# Substitutions in a minibinder against an N-acetyltransferase domain

The target was an N-acetyltransferase domain-containing protein.

Target sequence: MGDLEIRPTTAEDIPAVVAMLADDPLGARRESPDDLGPYLAAFERLRVDPNQHLVVAVRDGRVVGTLQLTIVPGLSRRGATRSIVEGVRIHRDERGGGLGTQLIEWAIDESRRQNCHLVQLTSDKTRTDAHRFYERLGFEASHTGFKLQL

Starting binder: SSNLEIFEFKNALLVNLDDKAVIIDKKTVYLSVGDKPYYLPNDDPELKSIVDKFLKYVEGGEATPEIADEFMRQVLDFAKRQ

Computed backbone of the complex, before any changes:
């Protein structure tokens, strides 16, 4: 495998990132890779926010993965800061090759650099393979997630 | 000095000038100034006139930071009247 680079996302990466988001059964129904305006607008809001770290994994000049890390200052627990991992996607051609581990380990390391005491994520309850993956990396499924559609 | 970047995508144009951005697609003109976003409909005649004038500069390779800044100011003035 060529050397892997994890770096901040640029505007030029957005088409590839959106294509990866759309490249699964759930994403295909909810993403619009031919309509980049909403994604570019969201990217601009992320780019200027110091607590938002949207990154890509690049191998051989190609975007092969993406992850969004959010730094969340908090008041509880004596002002502890935590982080949230979202939007983890691996290019179809790279699945099963350890890239997911490298992305999550990057997120953990970056969270430590940001003085976070906790890294959290949620995973679709139907993705049992993802649940085992995160547990192997040390995450604990300790809480119930609730969503309200607005 | 100001840093102007213009990115042409299949169905959108992104214009970055330092920490300001405008994104133009067929439905919306998005403007960001600092942390404040504005979402404007791309079917308003006044806004369309502002956008079309700027696009001629982009098409001609003549969009300078000063022209982009004036464009963004006009979009912001429009947005504040909504």
């Amino acid at each position: 495998m060529g050397d892997l680079e994890i770096r901040p996302t640029t505007a030029e990466d957005i088409p590839a990132v959106v294509a990866m988001l759309a490249d699964d059964p759930l994403g295909a129904r909810r993403e619009s890779p031919d309509d980049l305006g909403p994604y570019l607008a969201a990217f601009e809001r992320l780019r200027v926010d110091p607590n938002q770290h949207l990154v890509v994994a690049v191998r051989d000049g190609r975007v092969v993965g993406t992850l969004q890390l959010t730094i969340v200052p908090g008041l509880s627990r004596r002002g502890a800061t935590r982080s949230i991992v979202e939007g983890v996607r691996i290019h179809r051609d790279e699945r099963g090759g350890g890239l997911g581990t490298q992305l999550i380990e990057w997120a953990i390391d970056e969270s430590r650099r940001q003085n976070c005491h906790l890294v959290q994520l949620t995973s679709d309850k139907t993705r049992t393979d993802a649940h085992r993956f995160y547990e192997r990396l040390g995450f604990e499924a300790s809480h119930t997630g609730f969503k309200l559609q607005l | 000095s100001s840093n102007l970047e213009i990115f042409e995508f299949k169905n959108a144009l992104l214009v970055n000038l330092d920490d300001k951005a405008v994104i133009i697609d067929k439905k919306t003109v998005y403007l960001s100034v600092g942390d404040k976003p504005y979402y404007l409909p791309n079917d308003d005649p006044e806004l369309k006139s502002i956008v079309d004038k700027f696009l001629k500069y982009v098409e001609g390779g003549e969009a300078t930071p000063e022209i982009a800044d004036e464009f963004m100011r006009q979009v912001l003035d429009f947005a504040k009247r909504q």

Nothing was measured in the lab: every structure and outcome here was a computed prediction.

## 1. Ile23→Val

The Ile23→Val mutant looked like an improvement in the predictions, and it became the working design. On the binder's third strand, Ile23 had rested against Leu40 and Ala41 of a target helix. Valine, one carbon smaller, kept Leu40 and traded Ala41 for Gly37. Binder Tyr30 also gained contact with target Arg45, and binder Tyr39 formed a hydrogen bond to it. The smaller side chain may have let the strands settle better against the helix.

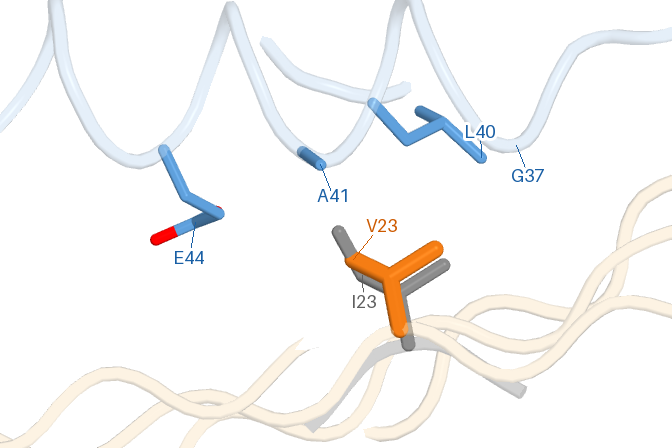
Ile23→Val, with the old side chain in gray, the new one in orange, and target Gly37, Leu40, Ala41 and Glu44 in blue. Throughout, dashed lines are the polar contacts of just the one model drawn; the description keeps to bonds found in a majority of the models.

## 2. Asp35→Arg

Against the working design, Asp35→Arg was predicted to leave binding about the same, and it was not kept. This binder loop residue had only grazed target Val48. Arginine lay against Val48 and Asp49 and formed a salt bridge with the latter. Charge pairs exposed to water often contribute little, which may have been the case here.

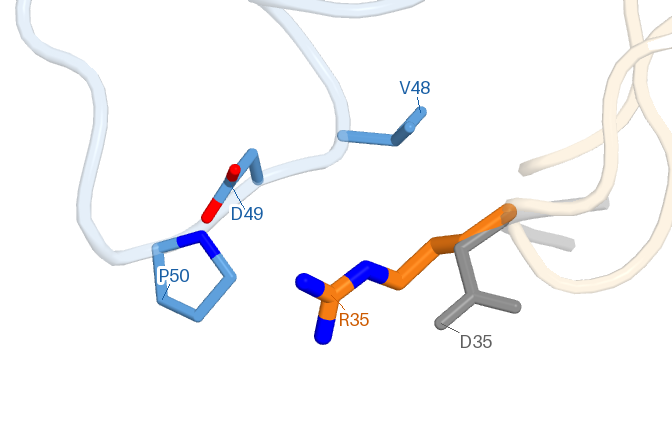
Asp35→Arg beside target Val48, Asp49 and Pro50.

## 3. Asn16→Arg

Computationally, the binder carrying Asn16→Arg bound far more favorably than the working design, and the substitution was carried forward. Asn16, on the binder's second strand, had made a hydrogen bond to target Glu44. Arginine formed a salt bridge instead and lay along both Glu44 and target Arg47. Its reach and opposite charge probably suited Glu44 well enough to outweigh any repulsion from Arg47.

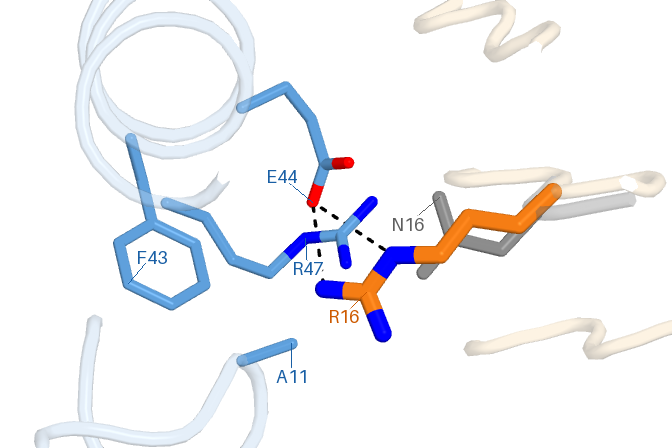
Asn16→Arg with target Ala11, Phe43, Glu44 and Arg47.

## 4. Val23→Ser

In the Val23→Ser variant, the binder's predicted hold on the target was far weaker, so valine stayed. Valine had fitted against target Gly37 and Leu40. Serine still touched Leu40 and hydrogen-bonded to the Gly37 backbone. Binder Asp25 also bonded to that backbone, and binder Leu14 reached Leu40. The new hydrogen bonds probably could not repay the cost of losing nonpolar surface and taking polar groups out of water.

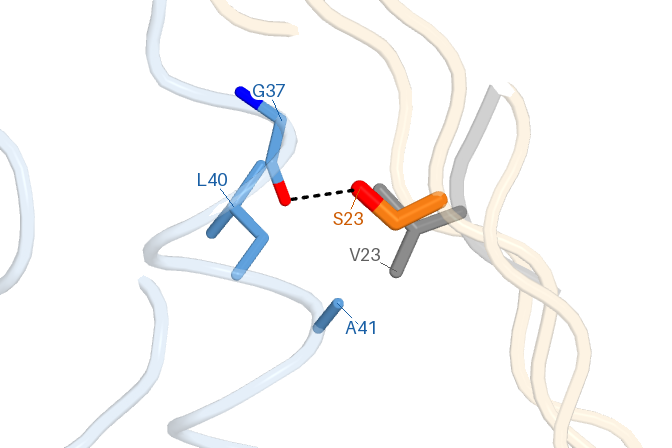
Val23→Ser with target Gly37, Leu40 and Ala41.

## 5. Val23→Ile

Given Val23→Ile, binding was expected to be diminished, and the working design kept valine. Restoring isoleucine moved the side chain's contacts from target Gly37 and Leu40 back to Leu40 and Ala41, while binder Arg16 lost its close fit against target Glu44. The result agreed with the first trial and suggested that even one extra carbon here could disturb neighboring contacts.

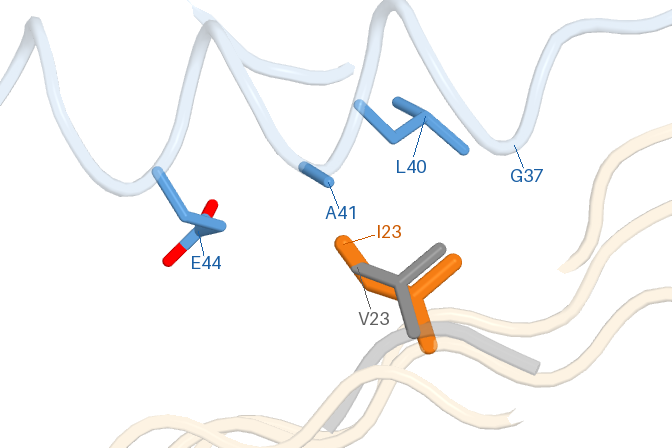
Val23→Ile with target Gly37, Leu40, Ala41 and Glu44.

## 6. Tyr30→Met

As modelled, the Tyr30→Met mutant looked like a step backward and was set aside. Tyr30, on the binder's fourth strand, had spanned target Ala41 and Arg45, whereas methionine reached only Ala41. Binder Val23 picked up Ala41, but binder Arg16 no longer lay snugly on target Glu44. A flat ring probably offered Arg45 a better surface than a flexible chain did.

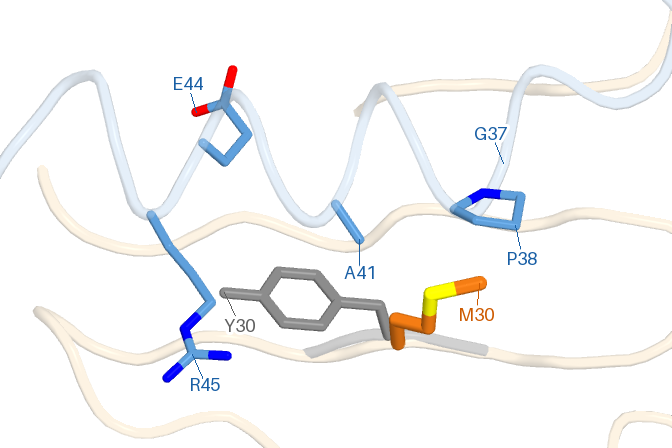
Tyr30→Met with target Gly37, Pro38, Ala41, Glu44 and Arg45.

## 7. Lys27→Asn

Compared with the working design, Lys27→Asn was predicted to leave binding essentially unchanged, and it was not adopted. Neither residue at this binder loop position made lasting contact with the target, so there was presumably little to gain or lose.

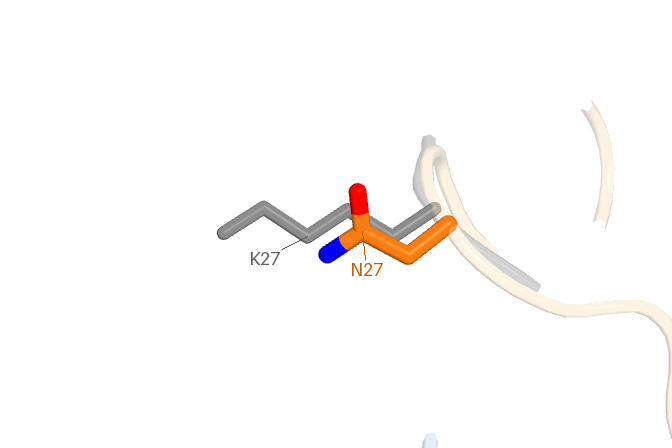
Lys27→Asn, with no target residue near enough to be drawn.

## 8. Arg16→Leu

Computationally, the binder carrying Arg16→Leu bound far less favorably than the working design, so arginine remained. Leucine only brushed target Glu44 and Arg47 and could form no salt bridge. Binder Leu14 also lost contact with Glu44, although binder Tyr30 gained it. A shorter, nonpolar side chain seemed a poor partner for this charged stretch of helix.

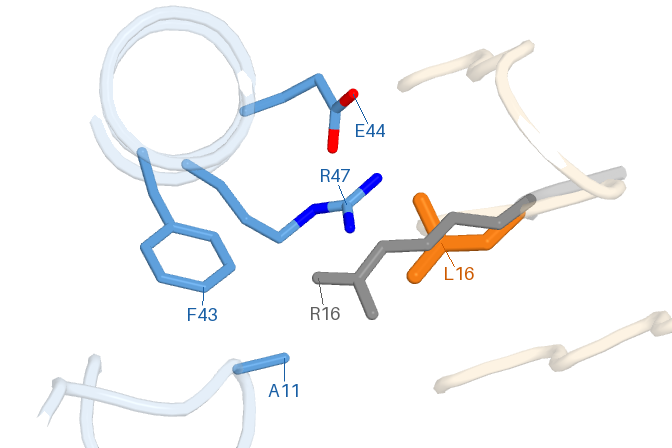
Arg16→Leu with target Ala11, Phe43, Glu44 and Arg47.

## 9. Tyr30→Phe

In the Tyr30→Phe variant, the binder's modelled hold on the target was stronger, and phenylalanine joined Arg16 and Val23 in the working design. The ring met target Ala41 and Arg45 just as tyrosine had, so the contacts did not explain the gain. Taken with the methionine result, it suggested that the ring was useful while the hydroxyl carried some cost, perhaps in shedding water.

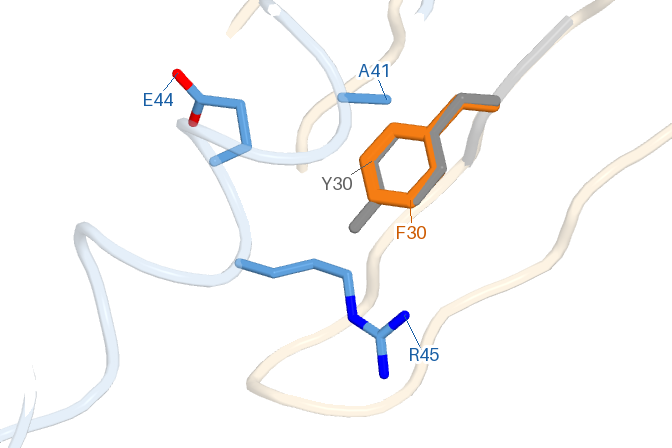
Tyr30→Phe with target Ala41, Glu44 and Arg45.

## 10. Arg16→Pro

Given Arg16→Pro, binding was expected to be greatly diminished, and the variant was dropped. Proline hardly reached target Glu44 and Arg47, the salt bridge disappeared, and binder Asp25 lost its contact with target Gly37. Proline also lacks the backbone hydrogen used in strand pairing, though leucine had shown that a large predicted loss here did not require that defect.

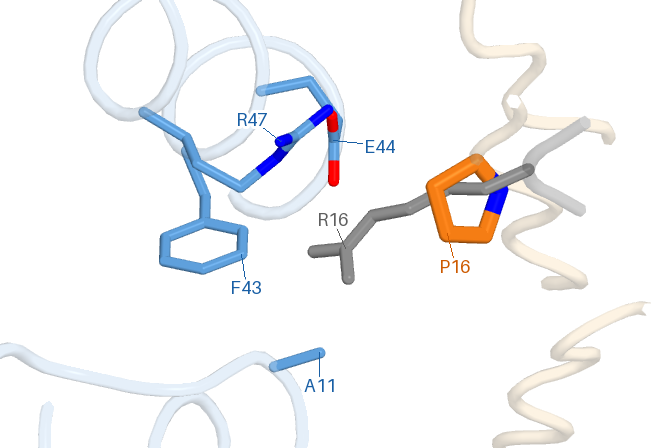
Arg16→Pro with target Ala11, Phe43, Glu44 and Arg47.

## 11. Asp35→Arg

On the updated working design, the Asp35→Arg mutant again looked like a wash in the predictions and was left out. Binder Asp35 now had no persistent target contact, while arginine again touched target Asp49 and formed a salt bridge. The contrast with binder position 16 suggested that a salt bridge's value depended on its surroundings.

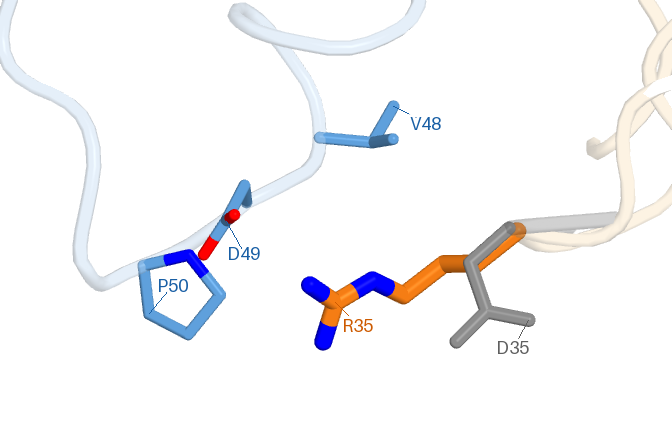
Asp35→Arg with target Val48, Asp49 and Pro50.

## 12. Arg16→Val

Against the working design, Arg16→Val was predicted to make a much poorer binder and was discarded. Valine gave up the salt bridge and merely skimmed target Glu44 and Arg47. Because valine generally suits strands, the likelier problem was the missing length and charge, a shortfall shared by asparagine, leucine and proline.

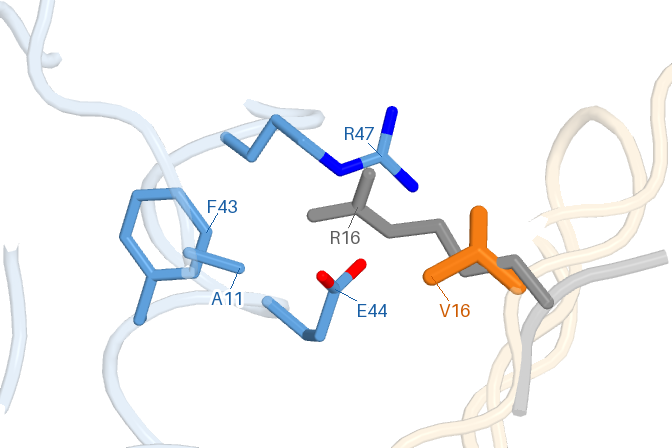
Arg16→Val with target Ala11, Phe43, Glu44 and Arg47.

## 13. Phe7→Pro

Computationally, the binder carrying Phe7→Pro bound much less favorably than the working design, which kept phenylalanine. On the binder's first strand, Phe7 had covered target Ala11 and Glu12, on a separate helix from Glu44. Proline made no stable contact. Binder Arg16 also lost its packing against Glu44, and binder Tyr39 its hydrogen bond to target Arg45. The missing ring, a distorted strand or both could have been responsible.

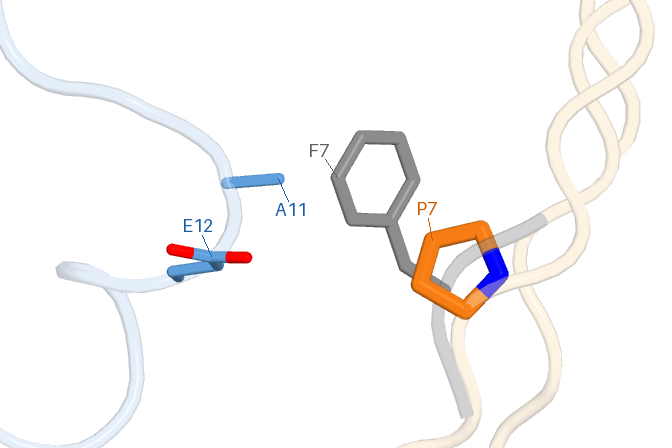
Phe7→Pro with target Ala11 and Glu12.

## 14. Leu14→His

In the Leu14→His variant, the binder's predicted grip was far weaker, so leucine was retained. Leu14, on the binder's second strand, had leaned on target Glu44. The variant could not be placed reliably on the target, leaving no new contacts to interpret. Possibly a polar ring fitted badly where leucine had supplied nonpolar surface.

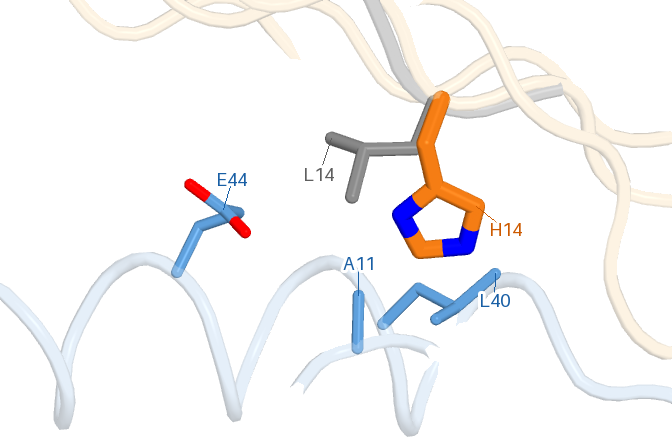
Leu14→His, with the variant laid onto the earlier design's pose beside target Ala11, Leu40 and Glu44.

## 15. Val23→Gln

Given Val23→Gln, binding was expected to fall sharply, and valine stayed. Glutamine left target Gly37 and Leu40 for Ala41, hydrogen-bonding to its backbone and to target Arg45. Meanwhile, packing was lost between binder Phe9 and target Ala11, and between binder Arg16 and target Glu44. As with serine, added hydrogen bonds apparently could not replace a compact nonpolar fit.

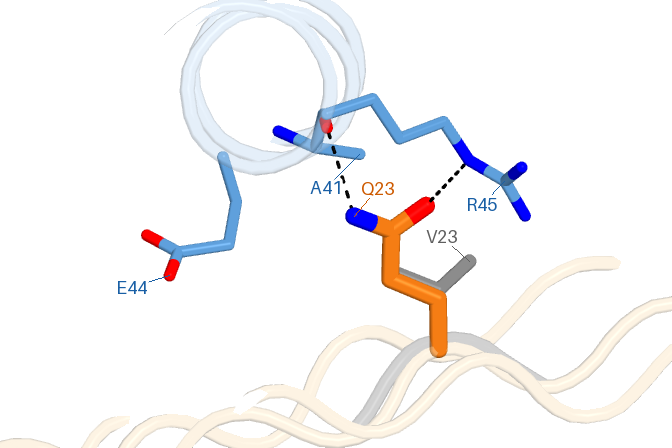
Val23→Gln, with the old binder laid onto the new pose beside target Ala41, Glu44 and Arg45.

## 16. Ala21→Leu

In the predictions, the Ala21→Leu mutant looked like a large step backward and was not kept. Both side chains touched target Glu44 from the binder's third strand. With leucine, however, binder Arg16 lost its close fit on Glu44, and binder Pro37 came away from target Arg45. The extra bulk probably crowded a spot suited to a small residue.

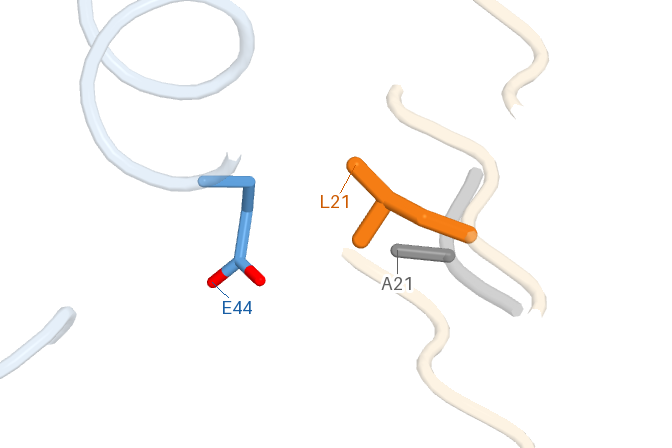
Ala21→Leu beside target Glu44.

## The final design

The best design overall came from trial 9 and carried Asn16→Arg, Ile23→Val and Tyr30→Phe. It was predicted to bind far better than the starting binder, and its interface was modelled with confidence.

Final binder: SSNLEIFEFKNALLVRLDDKAVVIDKKTVFLSVGDKPYYLPNDDPELKSIVDKFLKYVEGGEATPEIADEFMRQVLDFAKRQ

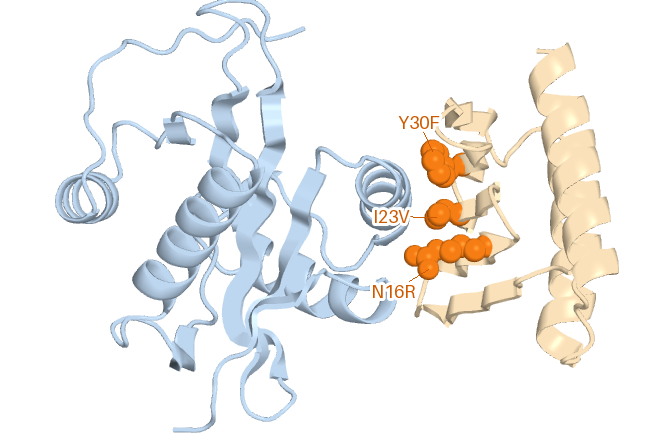
The final complex, with the target in pale blue, the binder in pale orange, and binder Arg16, Val23 and Phe30 as orange spheres.

## What this target wanted from a binder

The predictions favored strands laid against the target helix running from Leu36 to Val48. At binder position 16, they favored a long, positive arginine to pair with target Glu44. Position 23 did best with a compact, nonpolar valine against target Gly37 and Leu40, and position 30 with a plain aromatic ring across target Ala41 and Arg45.

They also favored keeping binder Phe7 over target Ala11 and Glu12, and the binder's nonpolar Leu14 and small Ala21 beside target Glu44, though each was compared with only one alternative. Binder Phe9, Asn11, Asp25, Pro37 and Tyr39 made contacts too, but were never varied.

The predictions argued against shorter, uncharged residues at binder position 16, polar or larger ones at 23, methionine at 30, extra bulk at 21, histidine at 14, and proline at 7 or 16. The loop substitutions at 27 and 35 made little predicted difference, even when one added a salt bridge.